Designing a minibinder against an allophanate hydrolase domain protein

A histidine, the only aromatic residue in our site, sits on a helix near two proline-bearing loops. It belongs to our target, a bacterial allophanate hydrolase C-terminal domain-containing protein.

Target sequence: MTNSQNPPSDSSIAIQVAVVGAHLTGQPLNHQLTSRNATLVKATHTAPIYKLFALAGTVPAKPGLVRVDPNLEQGVSIEVEVWAMSESAFGSFVAEIPSPLGIGTLILEDNESVKGFICEPYGLINVRDISSYGGWRAYLADLA

Our 63-residue starting minibinder: NSKSVSERVREAARRLAEAYVRSPDNPVVPVEFYRLLIEEGFTDEELNQVFELMKEEYERLKQ

Backbone model:
């Protein structure tokens, strides 16, 4: 029996991130989560205070998620998936996020908060509002 | 220390970049292309390689 030890893999702290588009299960960039050993925690929806837009010029095609003021606009619940990954995986994942996307705080339908994809306002110029579909995969299914 | 990239990865990246350039308003085509790669048994590492090479090719094509 050898006393050689590898550093424990559990030294990483799990971070949860909500994805809304290209990283969803079955979507082109889901491999960016799975290659980092991220695991699906749950499929759920946001609180009904969001809108979803089909962004222009993204590669691959991506939506932009925006929280609205419910006193000013009617929002909807949007389908998301929550994935868990290590701190180092999260850092490298976030470093690859292109503008106008970023990470903010989402409110889920159970009123819990989670880090997740949001869209900077400048990315919403002349984009299609797809909120009525309730999610990116439903929108794409309608286009097929 | 150069990365080795298979011919199937290079071909997939080229075709995917062309799909993005030709069909900027139809996101279903690239999604279906990735699904076909998964069905053909592309690994996560190969899909990462396809995406990275595709980005390079896309930048070249869009000038």
């Amino acid at each position: 029996m050898t006393n050689s030890q590898n550093p424990p893999s559990d030294s990483s702290i799990a971070i949860q991130v909500a994805v809304v588009g290209a990283h969803l299960t079955g979507q082109p960039l889901n491999h960016q989560l799975t290659s980092r050993n991220a695991t699906l925690v749950k499929a759920t929806h946001t609180a009904p205070i969001y809108k979803l837009f089909a962004l222009a010029g993204t590669v691959p095609a991506k939506p932009g998620l925006v929280r609205v003021d419910p006193n000013l606009e009617q929002g909807v619940s949007i389908e998301v998936e929550v994935w868990a990954m290590s701190e180092s995986a999260f850092g490298s994942f976030v470093a690859e996020i292109p503008s106008p996307l970023g990470i903010g705080t989402l409110i889920l339908e159970d009123n819990e908060s989670v880090k997740g994809f949001i869209c900077e306002p400048y990315g919403l110029i002349n984009v299609r509002d797809i909120s009525s579909y309730g999610g990116w995969r439903a929108y794409l299914a309608d286009l097929a | 220390n150069s990365k080795s990239v298979s011919e199937r990865v290079r071909e997939a990246a080229r075709r995917l970049a062309e799909a993005y350039v030709r069909s900027p308003d139809n996101p279903v085509v690239p999604v279906e292309f990735y699904r076909l790669l998964i069905e053909e048994g592309f690994t996560d590492e190969e899909l990462n390689q396809v995406f990275e090479l595709m980005k390079e090719e896309y930048e070249r094509l869009k000038q």

Every structure and binding outcome here is a prediction, with no affinity measurement behind it.

Initially, binder helix 3 runs past that histidine, target His31, and reaches target Val59, which helix 1 also touches. Helix 2 meets the target's Pro28, Leu140 and Leu143. Each step swaps residues in the working design, our best binder so far.

1. We begin with Asp44His + Met54Phe in helix 3. Asp44 hydrogen-bonds to target Thr34 and touches Ser35, while Met54 rests on target Val59. The modelled interaction gets weaker. No reliable pose emerges, and we cannot separate the two swaps.

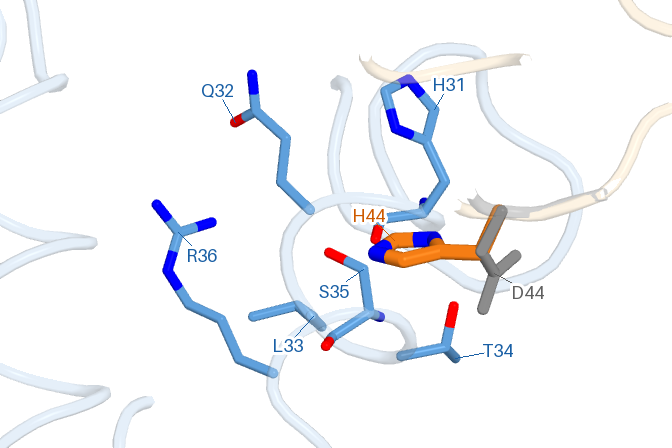
Asp44His overlaid on the earlier pose near target Thr34 and Ser35, with the old side chain gray, the new orange and target residues blue. Throughout, dashed lines are the polar contacts of just the one model drawn; only those that persist from model to model count as bonds in the text.

2. Val31Met lengthens a helix 2 side chain lying against target Pro28. By the score, it is inferior. Its placement is uncertain, but methionine may be too long for this spot.

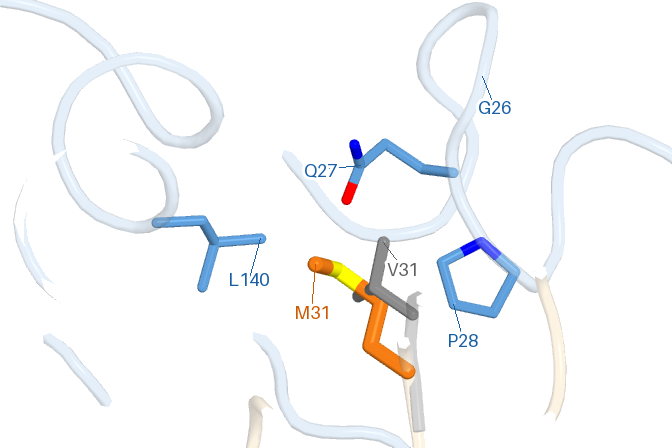
Val31Met beside target Gln27, Pro28 and Leu140.

3. Tyr20Phe + Asp44Tyr changes the helix 1 ring touching target Val59 and Pro60, and the aspartate bonded to target Thr34. The modelled interaction weakens. Without a dependable structure, either the missing hydroxyl or the added bulk could be responsible.

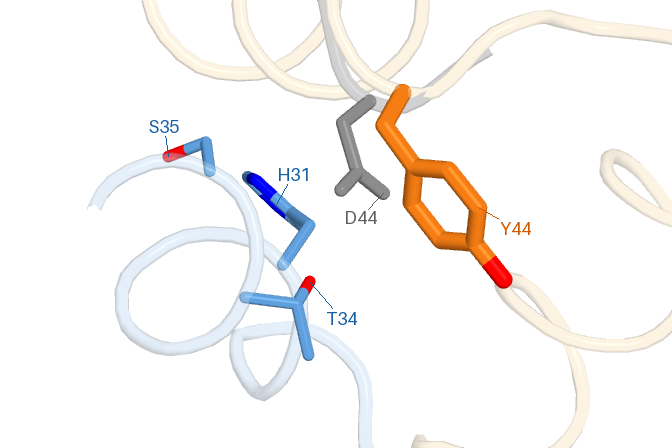
Asp44Tyr overlaid on the earlier pose near target Thr34 and Ser35.

4. Pro27Met replaces a helix 2 proline nestled against target Ala61, Leu140 and Leu143. The variant is inferior by the score and cannot be placed reliably. This nonpolar patch may prefer a compact, rigid ring.

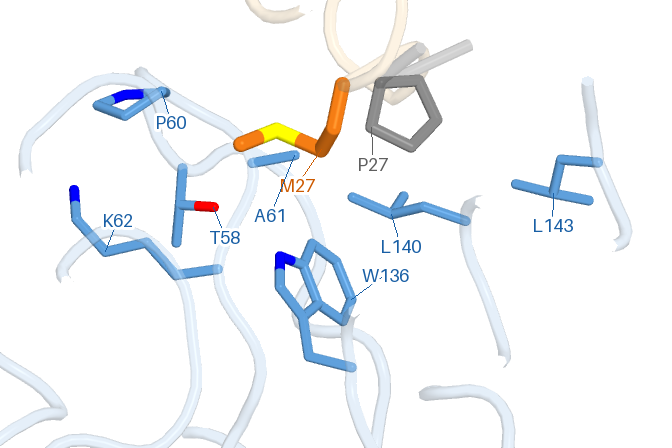
Pro27Met overlaid on the earlier pose near target Ala61, Leu140 and Leu143.

5. Next comes Pro24Gly + Phe51Glu. Pro24, in a loop, has no consistent target contact; Phe51, in helix 3, touches target Leu29 and Pro60. The modelled interaction gets stronger, and both swaps enter the working design. Glu51 keeps only target Leu29, and Gly24 remains unengaged. Binder Tyr20 gains hydrogen bonds to the target backbone at Thr58 and Ala61, binder Pro30 meets target Pro28, and binder Val28 leaves target Ala144. A looser loop or a slimmer, polar side chain may let the binder resettle.

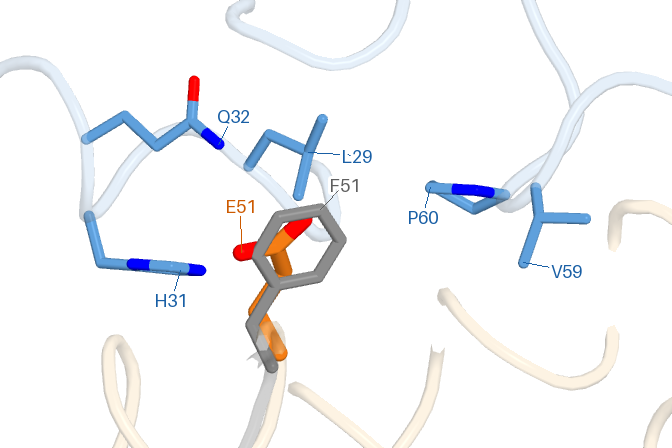
Phe51Glu among target Leu29, His31, Gln32 and Pro60.

6. Val31Ala trims the valine resting on target Pro28. The modelled interaction becomes much weaker, with no trustworthy pose. Since methionine also lost ground, the position seems to favor valine's intermediate size.

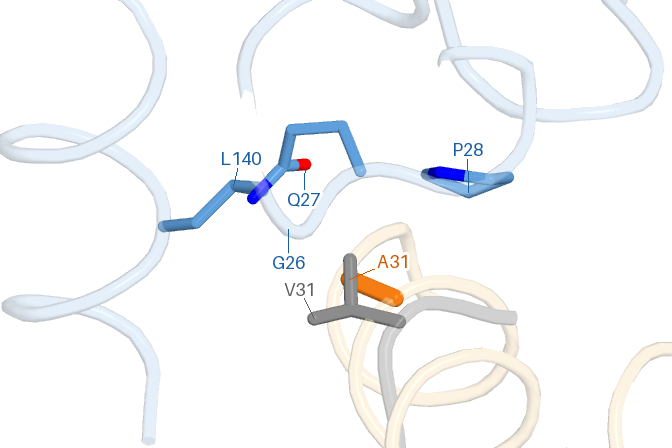
Val31Ala beside target Gln27 and Pro28.

7. Lys55Tyr replaces a helix 3 lysine that only grazes target Val59. It is inferior by the score. Tyrosine settles against that valine and binder Val28 regains target Ala144, but binder Tyr20 loses its bond to target Thr58. The extra packing may not repay the changes in bonding and charge.

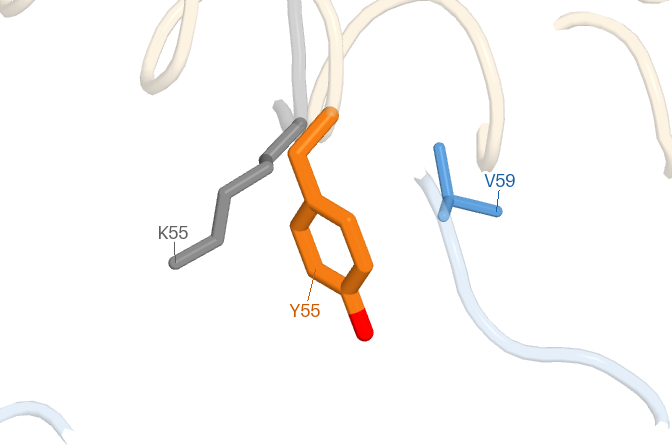
Lys55Tyr beside target Val59.

8. Further along helix 3, Tyr58Met changes another neighbor of target Val59. The modelled interaction gets weaker. Methionine keeps the contact and binder Lys55 joins it, but binder Tyr20 loses its bond to target Thr58 and binder Pro30 leaves target Pro28. Perhaps the broad ring helps seat the binder.

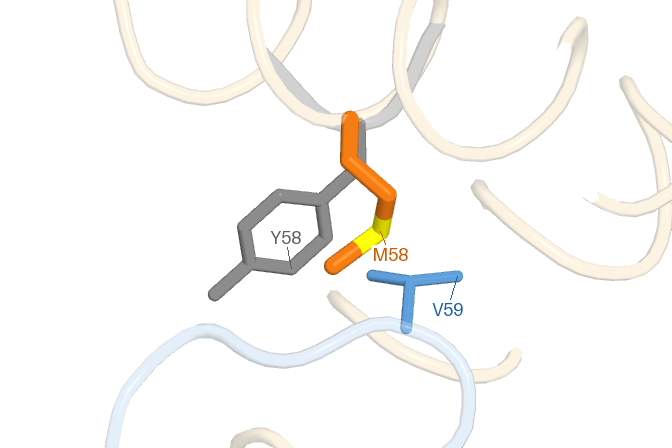
Tyr58Met near target Val59, with the old binder overlaid on the new pose.

9. Tyr34Glu exchanges a helix 2 ring touching target Pro28 and His31 for an acid. The result is far inferior by the score, and its pose is unresolved. Aromatic faces pack well against proline, a role a carboxylate probably cannot fill.

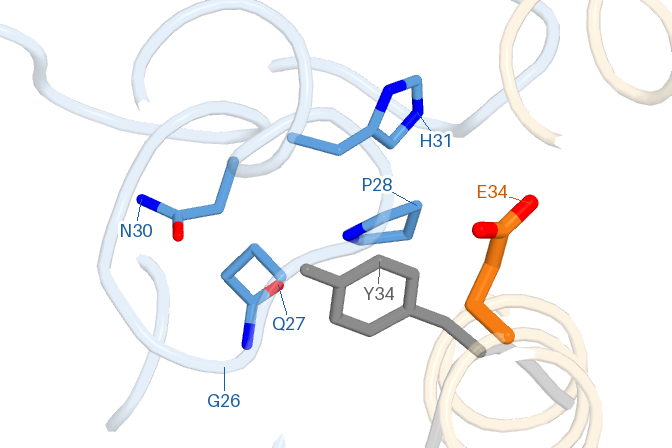
Tyr34Glu near target Pro28 and His31.

10. In Asn48Val + Lys55Trp, the helix 3 asparagine starts out hydrogen-bonded to target His31 and Ser35, while the lysine brushes target Val59. The modelled interaction weakens sharply. We have no reliable geometry; valine's poor fit to helices or tryptophan's bulk could contribute.

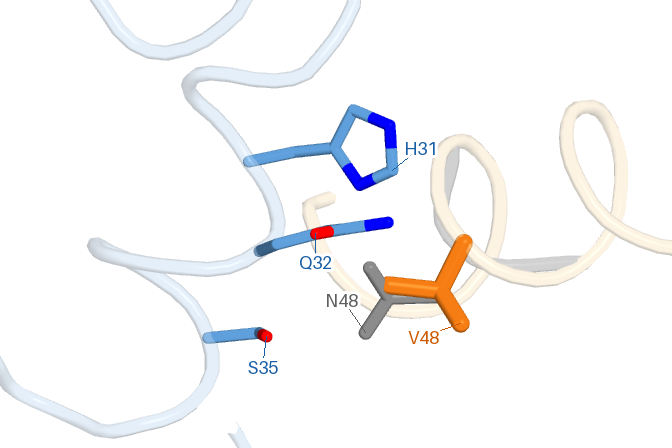
Asn48Val overlaid on the earlier pose near target His31 and Ser35.

11. Val31Gly + Glu51Asn shortens the residues touching target Pro28 and Leu29, respectively. By the score this is inferior, and placement is uncertain. Losing valine's packing would fit the earlier swaps there, though the asparagine may also matter.

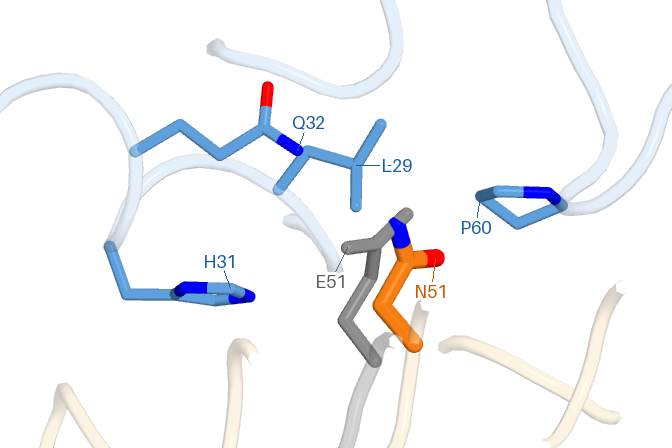
Glu51Asn among target Leu29, His31 and Gln32.

12. Pro30Tyr replaces a helix 2 proline that contacts target Pro28 and Pro60. The modelled interaction gets much stronger, and this becomes the working design. Tyr30 touches both prolines and binder Val28 recovers target Ala144, although binder Tyr20 loses both bonds to the target backbone. The larger ring probably bridges the two target loops more fully.

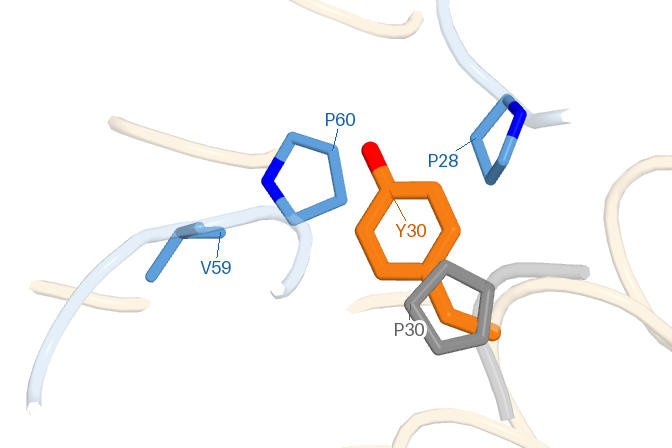
Pro30Tyr with target Pro28, Val59 and Pro60.

13. Now consider Asn48Leu + Glu51Leu. In the working design, Asn48 hydrogen-bonds to target His31, while Glu51 bonds to target Gln32 and touches target Leu29 and His31. The pair is far inferior by the score and yields no convincing pose. Two nonpolar side chains may leave this polar patch unsatisfied.

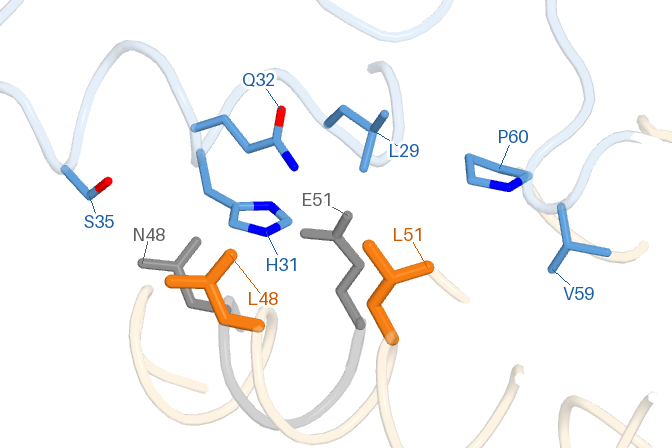
Asn48Leu + Glu51Leu near target Leu29, His31 and Gln32.

14. Lys55Gly removes the side chain skimming target Val59. The modelled interaction gets far weaker. Glycine makes no lasting contact, but so small a loss explains little; it may instead destabilize helix 3.

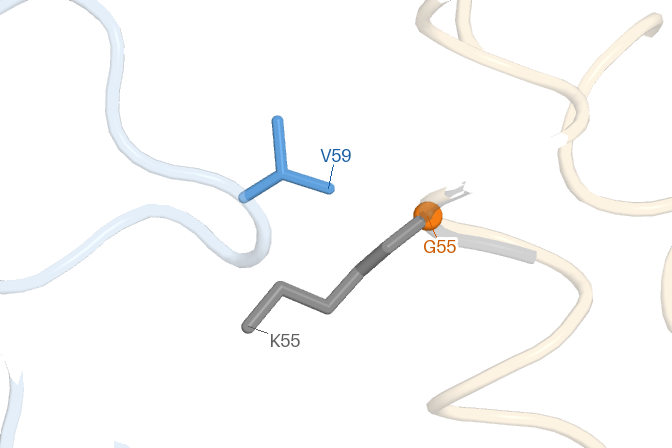
Lys55Gly beside target Val59.

15. Tyr34Ile + Lys55Phe alters the ring now covering target Gly26, Gln27 and Pro28, and the lysine near target Val59. This variant is inferior by the score. Ile34 keeps only target Pro28, Phe55 leans on target Val59, and binder Asp44 and Glu51 lose packing against target Thr34 and His31, respectively. Those losses may outweigh the gain.

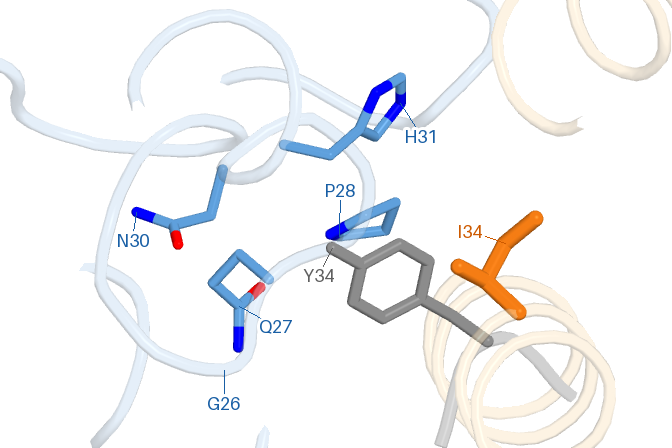
Tyr34Ile near target Gly26, Gln27 and Pro28.

16. Pro27Met + Glu51Leu changes the proline against target Ala61, Leu140 and Leu143, and the glutamate bonded to target Gln32. We get a much weaker modelled interaction and no settled pose. Pro27Met was already unfavorable alone, so leucine's share is unclear.

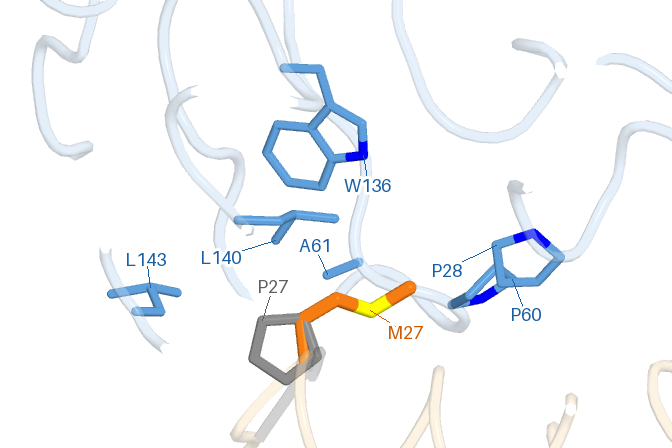
Pro27Met among target Ala61, Leu140 and Leu143.

17. Tyr20Leu + Asp44Asn replaces a ring on target Val59 and an acid hydrogen-bonded to target Thr34 and the Ser35 backbone. By the score, it is far inferior. Leu20 scarcely reaches the valine, and Asn44 keeps the threonine bond but loses the backbone one. Either loss could matter.

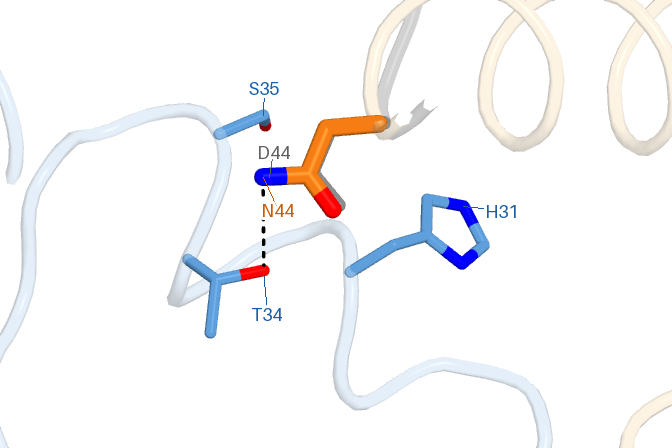
Asp44Asn beside target Thr34 and Ser35.

18. Tyr30Phe + Glu51Leu removes the hydroxyl from the ring spanning target Pro28 and Pro60, and the carboxylate bonded to target Gln32. The modelled interaction weakens greatly. Both positions keep their packing, Phe30 adds target Val59, and several other contacts shift, but the glutamine bond disappears. That loss is a plausible cause, although we cannot rule out the hydroxyl.

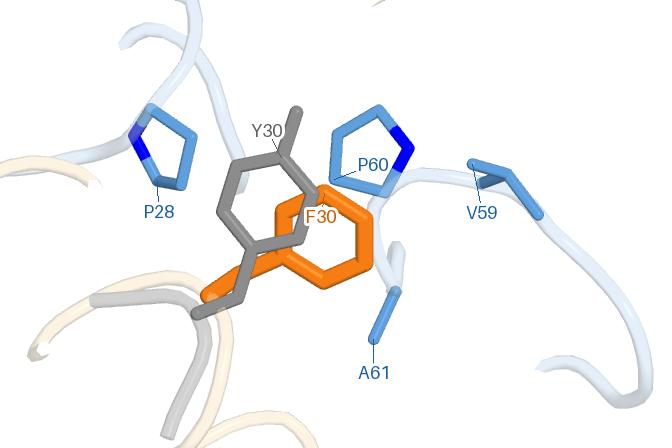
Tyr30Phe with target Pro28, Val59 and Pro60.

19. Asn48His changes the residue that touches and hydrogen-bonds to target His31. The modelled interaction is essentially unchanged, and the working design keeps asparagine. His48 makes only glancing contact with the target histidine, suggesting that this hydrogen bond is dispensable.

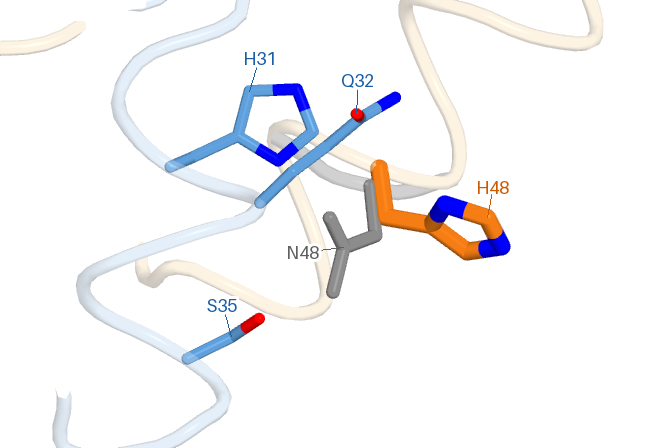
Asn48His near target His31, Gln32 and Ser35.

The best design in the series comes from step 12 and carries Pro24Gly + Pro30Tyr + Phe51Glu. It is far superior to the start by the score, with a confidently predicted interface.

Final sequence: NSKSVSERVREAARRLAEAYVRSGDNPVVYVEFYRLLIEEGFTDEELNQVEELMKEEYERLKQ

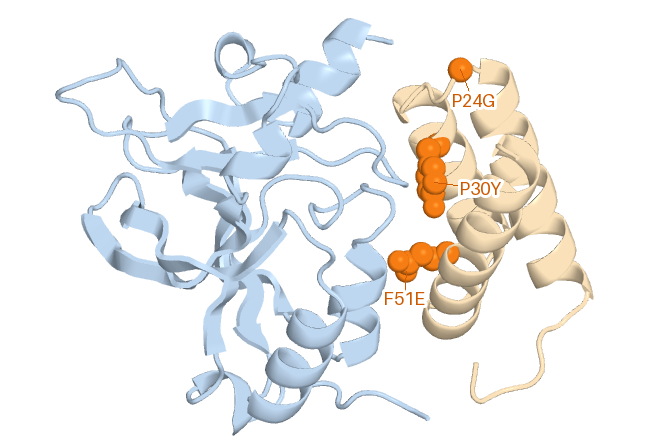
The final complex, with the target pale blue, the binder pale orange and side chains differing from the start as orange spheres.

So what does this target want? On binder helix 2, the predictions favor aromatic rings against the target's prolines: Tyr30, the clearest single gain, spans target Pro28 and Pro60, and Tyr34 covers the target's Gly26 to Pro28 loop. They also favor compact nonpolar residues, with binder Val31 on target Pro28 and binder Pro27 against target Leu140 and Leu143.

Facing the target helix from His31 to Ser35, they favor polar partners, binder Asp44 and Glu51, although that evidence comes entirely from paired swaps. Binder position 48 accepts asparagine or histidine. Around target Val59, the favored design retains binder Tyr20, Met54 and Tyr58, of which only Tyr58 is tested alone.

In the binder, the predictions argue against resizing Val31, removing the ring at 34, making 48 and 51 both nonpolar, or trading Lys55 for glycine or an aromatic ring.